Q: What is the target, and where does the antibody sit?

A: It is a DUF3224 domain-containing protein from Eubacteriales, possibly just one domain. The modelled site is a largely hydrophobic stretch of strands and adjoining loops, contacted mainly by heavy CDR-H3. All structures and effects on binding described here are computed, not measured.

Q: Here is the target: MDGTFHVTLGTPIGPQRGTITFVDNNGSLSGTIRAMGETNDFTGSSNGNTFRISGVLNAGFLRIRYTAQGTVSGNTLRGTATTSAGVFQMSGTKTG

And the starting antibody Fv, numbered sequentially along each chain: VH: QVQLVQSGAEVKKPGSSVKVSCRASGGNFRTAIFSWVRQAPGQGLEWMGGIYVAEDQTHYAQKFQGRVTITADASTSTAYMELSSLRSEDTAVYYCARHRLIPGGFFIRLHLVFEYWGQGTLVTVSS VL: AIRMTQSPSSVSASVGDRVTITCRASQSVGTALAWYQQKPGKAPKLLIYSASSLASGVPSRFSGSGSGTDFTLTISSLQPEDFATYYCQQSYSTLLTFGPGTKVDIK

Computed backbone of the complex, before any changes:
């Protein structure tokens, strides 16, 4: 699952764009999300084409845990991100 | 539709404490994020701190650290702010507010805005 | 902490005037900027979030723009109910901070 994806997160105020870089070590995922000149590290797992990752978002004074899960099929990423504040659909395409 | 109703005005002596309540109706209290903001007479808005109810995660502005305690009681859908060791400069209107989380960049950052406000509670500290 | 400034501190204007209020952050806040209206004796009311998005029920004469450090609130045609104090607020950092306010008075 190694690679970098341009991803879009569907939100009520329109699409939000960023990149996800996966580093896959035999099903042990790590990597970074990059948007707006900032980065955020995550960890997770893969099983075949599926992934499940978790990390922490900054929300003003808060730190909020999220999980995201989905699939990578060819160059296409699809999935959902779940937080206590809502569930968001995401899609993306591989760049490298 | 979220509504926030605060407890009534209070007159306090220096050195005492005050606890202001904020009863929420509408929305999901267990996932709510509240802040307390005060406004001294003729002055601007000053953030005091906030709470994420789901995780009992609290944060306080440095100015109030050690004097303020923010709590929430899900069984009564009520948030509280207690300010101790009161001084005359603590005379202000104290607002509770509920935040809306706004995506501000894919997964990296969510933004907090003050979407719903209580009516305010005047606390007067005088000898 | 991210320091917020507003300009002007006050403005006298007539009904129908175009009013522009600026807000500057001491460092970039991206689009994590909101505007609030407060009338005397009342709680603040959210007008604009994410720098330019209009909150529900807010008249279209209000608009916001900017990103990074410089932001503007515009009232295209001032109405009698718009005489109030306006605050900007950033939520980029762990310390939420408000600007000092801009009072809009009847001329």
């Amino acid at each position: 699952m190694d690679g970098t994806f341009h991803v879009t997160l569907g939100t009520p105020i329109g699409p939000q764009r960023g990149t996800i870089t996966f580093v896959d070590n035999n099903g042990s995922l790590s990597g970074t999300i990059r948007a707006m000149g900032e980065t955020n590290d995550f960890t997770g797992s893969s099983n075949g084409n599926t992934f499940r990752i978790s990390g922490v978002l900054n929300a003003g004074f808060l730190r909020i845990r999220y999980t995201a899960q989905g699939t990578v099929s060819g160059n296409t990423l699809r999935g959902t991100a779940t937080t206590s504040a809502g569930v968001f659909q995401m899609s993306g395409t591989k760049t490298g | 539709q979220v509504q926030l109703v605060q407890s009534g005005a209070e007159v306090k002596k220096p050195g005492s404490s005050v606890k202001v309540s904020c009863r929420a109706s509408g929305g999901n209290f267990r996932t709510a994020i509240f802040s307390w903001v005060r406004q001294a007479p003729g002055q601007g808005l000053e953030w005091m701190g906030g709470i994420y109810v789901a995780e009992d995660q609290t944060h306080y502005a440095q100015k109030f650290q050690g004097r303020v305690t923010i709590t929430a009681d899900a069984s009564t859908s009520t948030a509280y702010m207690e300010l101790s060791s009161l001084r005359s400069e603590d005379t202000a209107v104290y607002y509770c507010a509920r935040h809306r989380l706004i995506p501000g960049g894919f997964f990296i950052r969510l933004h907090l805005v003050f979407e719903y406000w209580g009516q305010g509670t005047l606390v007067t500290v005088s000898s | 902490a991210i320091r917020m400034t507003q300009s002007p501190s006050s403005v006298s204007a007539s009904v129908g005037d175009r009013v522009t209020i600026t807000c500057r952050a001491s460092q970039s806040v991206g689009t994590a900027l909101a505007w609030y209206q407060q009338k005397p004796g009342k709680a603040p009311k959210l007008l604009i979030y994410s720098a330019s998005s209009l909150a529900s029920g807010v008249p279209s004469r209000f608009s916001g723009s900017g990103s990074g450090t410089d932001f503007t609130l515009t009232i295209s045609s001032l109405q009698p109910e718009d005489f109030a104090t306006y605050y900007c607020q950033q939520s980029y950092s762990t310390l939420l901070t408000f600007g000092p306010g801009t009072k809009v008075d009847i001329k």

What does heavy p.Tyr52Met + p.Phe107Asp + p.Leu110His do?

A: It underperforms the starting design in silico by a wide margin and yields no reliable pose. Originally, heavy Tyr52 hydrogen-bonds to target Ser84, heavy Phe107 rests against target Leu9, Ile33, Ala81 and Met90, and heavy Leu110 meets target Leu57 and Ala59. Polar replacements probably suit those greasy surfaces poorly, but no single change can be blamed.

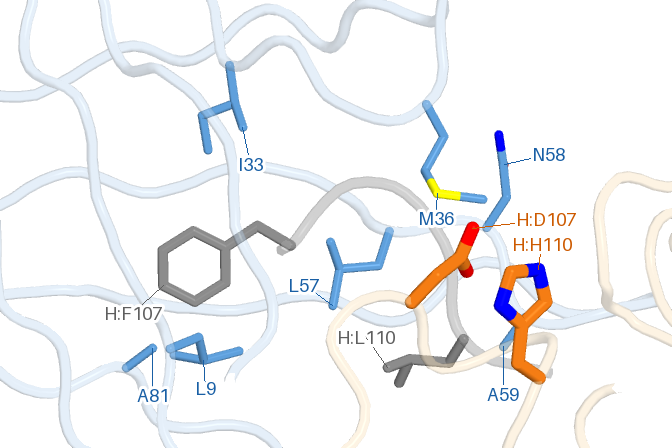
Heavy p.Phe107Asp + p.Leu110His laid onto the earlier pose near target Leu9, Ile33 and Leu57, with old side chains gray, new ones orange and target residues blue. Dashes in these pictures mark polar contacts in a single prediction; the text goes by what most predictions agree on, which may be fewer bonds.

Q: And heavy p.Gly104Ile?

A: This variant outperforms the start in silico and becomes the current lead. The glycine only grazes target Gln16 and Met36, whereas isoleucine packs against Met36, plausibly covering more hydrophobic surface. Nearby, heavy Pro103, Phe107 and Leu110 pick up target Phe88, Tyr66 and Ile64, respectively.

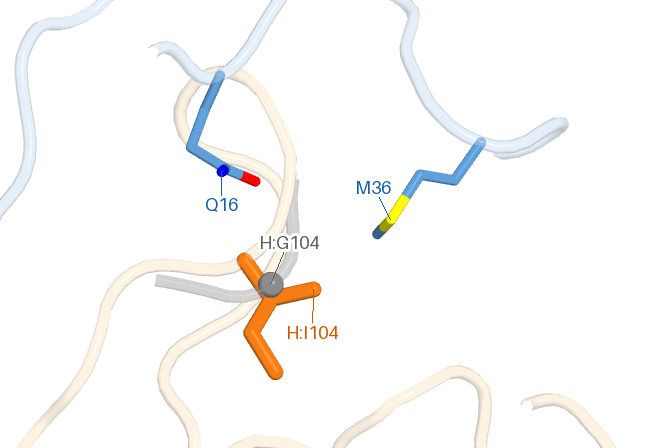
Heavy p.Gly104Ile with target Gln16 and Met36.

Q: What about heavy p.Leu110Pro?

A: It underperforms the current lead in silico. Proline keeps target Ala59 and Ile64 but loses Leu57 and the backbone hydrogen bond with Asn58, and the pose moves. Proline has no amide hydrogen and restricts the backbone, which may explain the lost pairing.

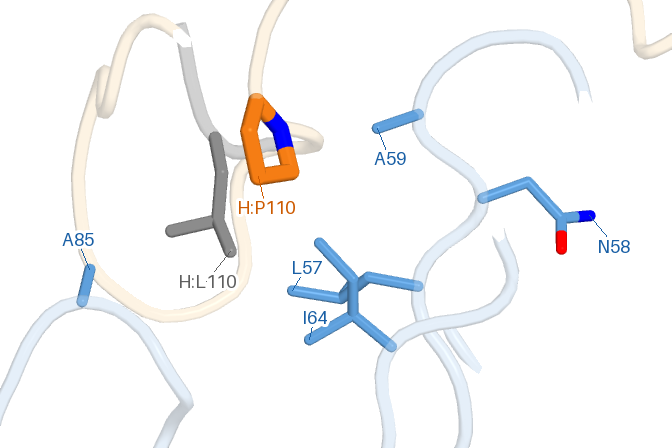
Heavy p.Leu110Pro with target Leu57, Asn58, Ala59 and Ile64.

Q: How does heavy p.Ser35Pro + heavy p.Ile51Leu + light p.Ser50Lys fare?

A: In silico, the combination underperforms. Light Lys50 trades a faint touch on target Ile13 for a hydrogen bond to Gln16. Heavy position 35 loses its marginal contact with target Phe61, while heavy 51 stays peripheral. Proline might disturb the antibody's own strand, but the changes are not separated.

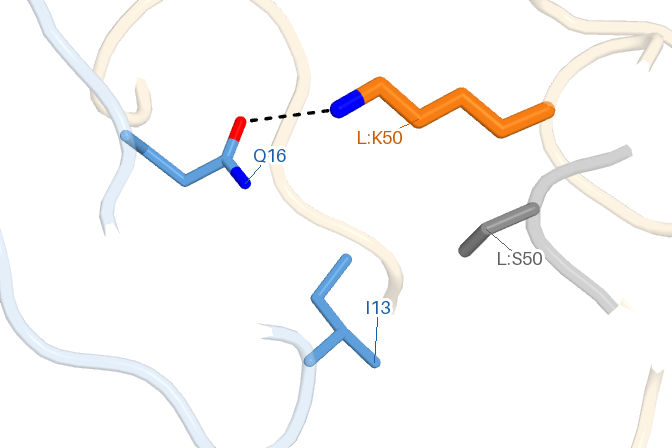
Light p.Ser50Lys with target Ile13 and Gln16.

Q: What happens with heavy p.Leu112Gly?

A: It underperforms badly in silico. Leucine lies against target Ala59, Gly60 and Phe61; glycine scarcely reaches Phe61, and the antibody repositions. A new salt bridge from heavy Glu55 to target Arg65 apparently cannot replace that hydrophobic support.

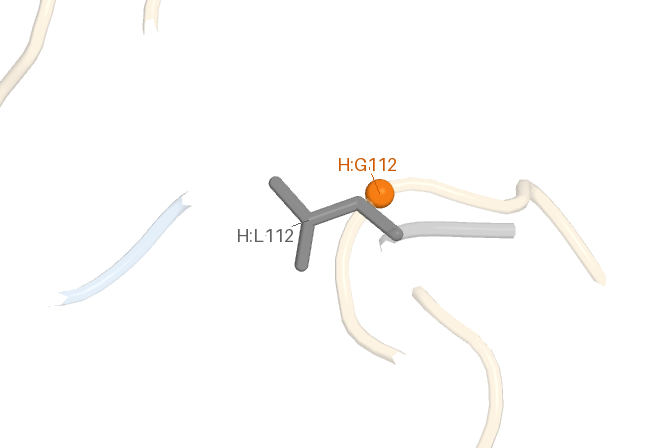
Heavy p.Leu112Gly, with the old binder laid onto the new pose and no target residue near enough to draw.

Q: And light p.Gly30Tyr + p.Ser93Val?

A: The pair outperforms the current lead in silico and replaces it. Light Gly30 has no lasting target contact, but tyrosine reaches target Met36, packing against it and hydrogen-bonding to its backbone. Light 93 only brushes target Gly60 and Phe61 either way. Tyrosine looks the likelier contributor, though it is not tested alone.

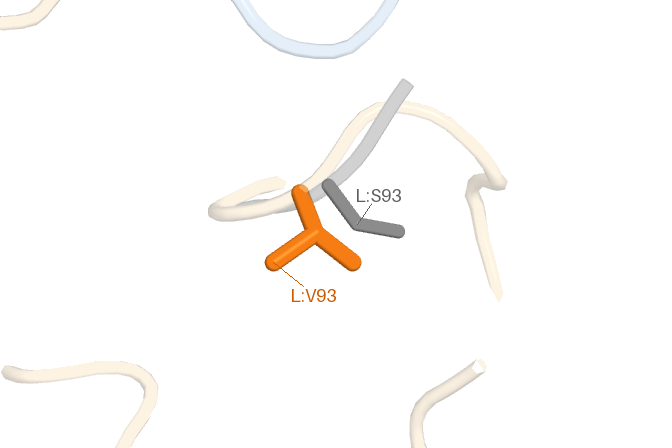
Light p.Ser93Val, with no target residue near enough to draw.

Q: What does heavy p.Phe107Leu do?

A: It outperforms in silico and is carried forward. Leucine retains target Leu9, Ile33, Tyr66 and Ala81, giving up Leu57, while heavy Phe106 regains target Arg17 and heavy Leu110 regains Ile64. A smaller hydrophobic side chain may let the loop settle more comfortably.

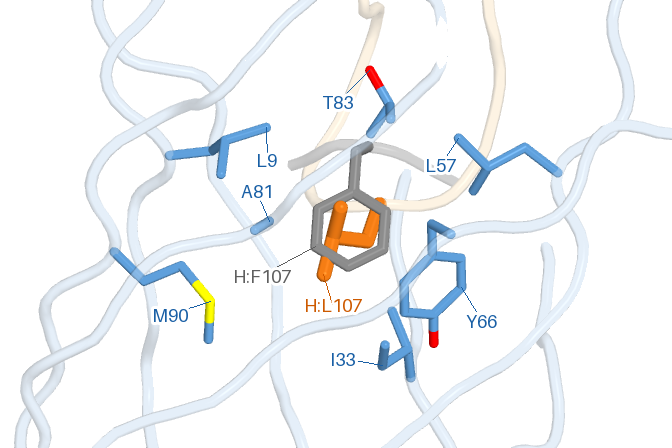
Heavy p.Phe107Leu with target Leu9, Ile33, Leu57, Tyr66 and Ala81.

Q: How about light p.Thr94Ser?

A: It roughly ties in silico, so the current lead stays. Both residues contact target Phe61. Serine adds a backbone-to-backbone hydrogen bond with target Gly60, without evident benefit.

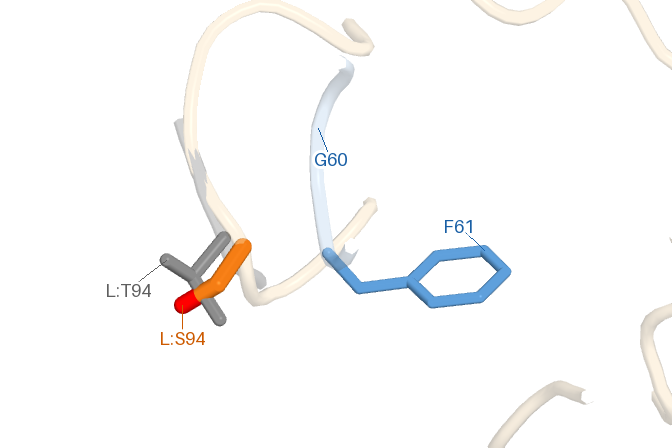
Light p.Thr94Ser with target Gly60 and Phe61.

Q: And heavy p.Tyr52Glu + light p.Thr94Ser?

A: This is also about level in silico and is not kept. Heavy Glu52 lies against target Leu62 as tyrosine does, and light Ser94 again bonds with the Gly60 backbone. Heavy Leu101 loses touch with target Ser84.

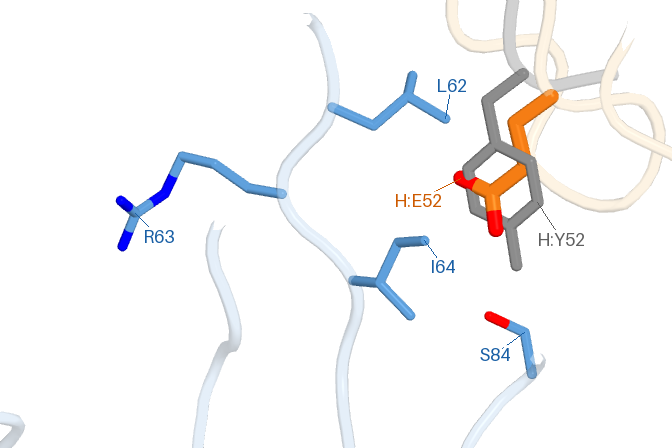
Heavy p.Tyr52Glu with target Leu62, Arg63, Ile64 and Ser84.

Q: What of heavy p.Ile102Lys + heavy p.Leu107Phe + light p.Tyr92Gly?

A: Together they underperform sharply in silico. Heavy 102 loses its packing on target Ile13, and light 92 its hydrogen bond to target Glu38. Heavy Phe107 adds target Leu57 and Met90, but undoes an earlier favorable change. Any of these could contribute.

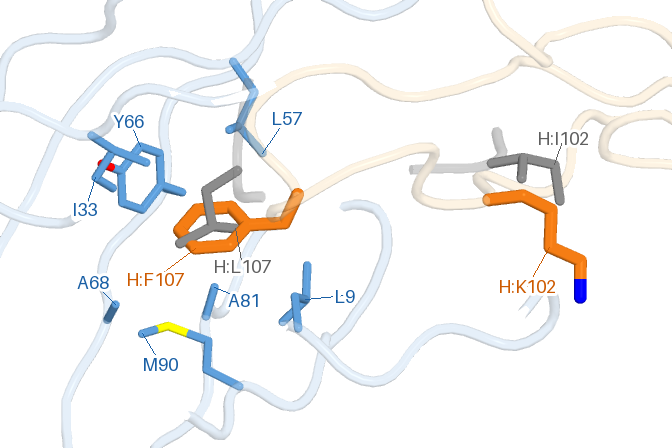
Heavy p.Leu107Phe + p.Ile102Lys with target Leu9, Ile33, Leu57, Tyr66 and Met90.

Q: What about heavy p.Leu101Ile?

A: In silico it underperforms. Both isomers sit against target Ser84 and Ala85, so the contacts do not explain the drop. Branching closer to the backbone may suit this loop less well.

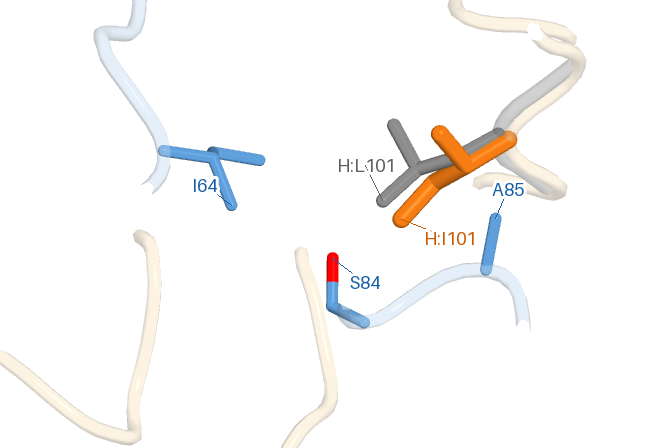
Heavy p.Leu101Ile with target Ile64, Ser84 and Ala85.

Q: And heavy p.Tyr52Glu by itself?

A: It about matches the current lead in silico and is not adopted. Contact with target Leu62 persists, suggesting that the aromatic ring is dispensable here.

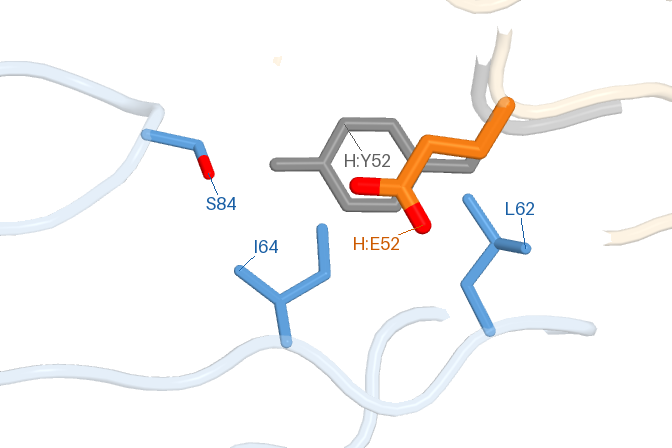
Heavy p.Tyr52Glu with target Leu62, Ile64 and Ser84.

Q: How does heavy p.Leu107Tyr fare?

A: It underperforms by a large margin in silico. Tyrosine gains target Leu57 and a hydrogen bond to the Ala81 backbone, but loses Ile33 and Tyr66. Heavy Phe106, Ile108 and Arg109 also lose contacts with target Arg17, Asn40 and Glu38, respectively. A bulky, polar-tipped ring probably unsettles the loop.

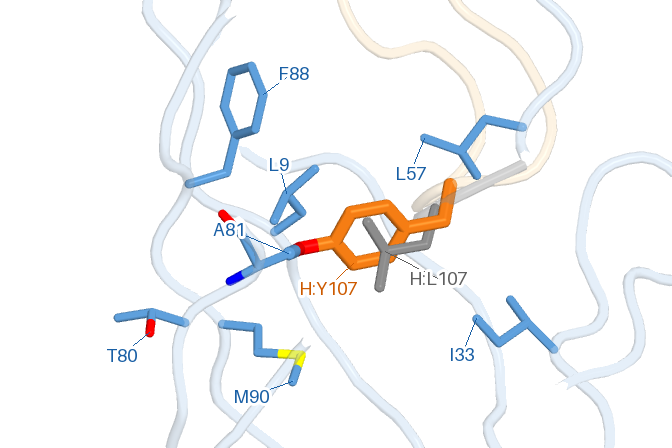
Heavy p.Leu107Tyr with target Leu9, Ile33, Leu57 and Ala81.

Q: And heavy p.Leu110Arg?

A: This variant underperforms severely in silico. Packing on target Leu57, Ala59 and Ile64 disappears, along with the Asn58 backbone bond. The pose changes, leaving arginine against target Met36. The hydrophobic patch seems unable to accommodate a long, charged side chain.

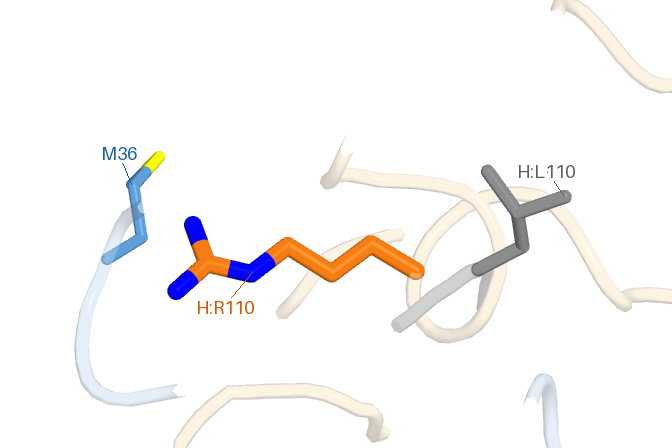
Heavy p.Leu110Arg with target Met36, the old binder laid onto the new pose.

Q: What does heavy p.Tyr52Glu + light p.Ala32Ile + light p.Val93Ser do?

A: It outperforms the current lead in silico and takes over. Heavy Glu52 keeps target Leu62, light 32 goes from no stable contact to skimming target Met36, and light 93 remains marginal. Since glutamate alone is neutral, the light changes probably matter, but these sparse contacts do not explain the gain.

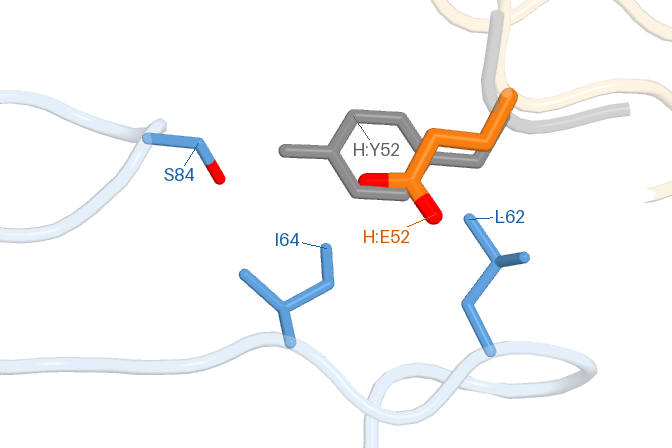
Heavy p.Tyr52Glu with target Leu62, Ile64 and Ser84.

Q: Which design is best overall?

A: That variant, which far outperforms the start in silico and has a confidently predicted interface. It carries heavy p.Tyr52Glu + p.Gly104Ile + p.Phe107Leu and light p.Gly30Tyr + p.Ala32Ile, with light 93 back to serine.

Its sequence is: VH: QVQLVQSGAEVKKPGSSVKVSCRASGGNFRTAIFSWVRQAPGQGLEWMGGIEVAEDQTHYAQKFQGRVTITADASTSTAYMELSSLRSEDTAVYYCARHRLIPIGFLIRLHLVFEYWGQGTLVTVSS VL: AIRMTQSPSSVSASVGDRVTITCRASQSVYTILAWYQQKPGKAPKLLIYSASSLASGVPSRFSGSGSGTDFTLTISSLQPEDFATYYCQQSYSTLLTFGPGTKVDIK

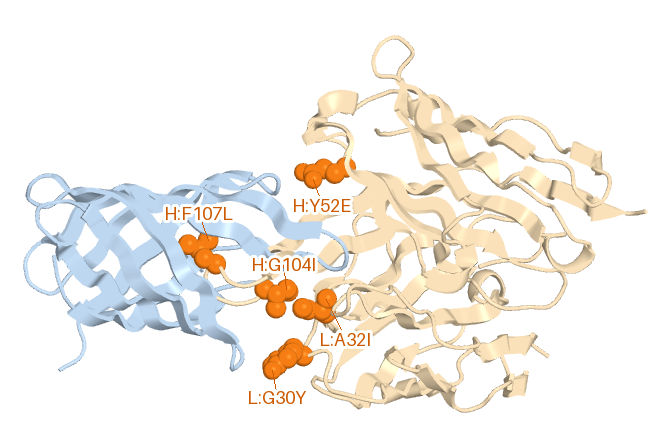
The final complex, target pale blue and binder pale orange, with side chains that differ from the start as orange spheres.

Q: What does this target want from a binder?

A: The predictions favor a hydrophobic CDR-H3 with closely fitted side chains. On the heavy chain, that means leucine at 107 against target Ile33, Tyr66 and Ala81, at 110 against Leu57, Ala59 and Ile64, at 112 against Ala59 and Phe61, and at 101 beside Ser84 and Ala85. Heavy Phe106 and Ile108 pack extensively too, though neither is varied.

Covering target Met36 is favored, through heavy Ile104 and probably light Tyr30. The modelled interface also retains backbone pairing with target Arg17 and Asn58, and polar contacts from heavy Arg109 and light Tyr92 to target Glu38. Heavy 52 and light 94 tolerate some variation.

The predictions disfavor aromatic rings at heavy 107, proline or arginine at heavy 110, glycine at heavy 112 and isoleucine at heavy 101. An extra hydrogen bond is not expected to make up for lost hydrophobic fit.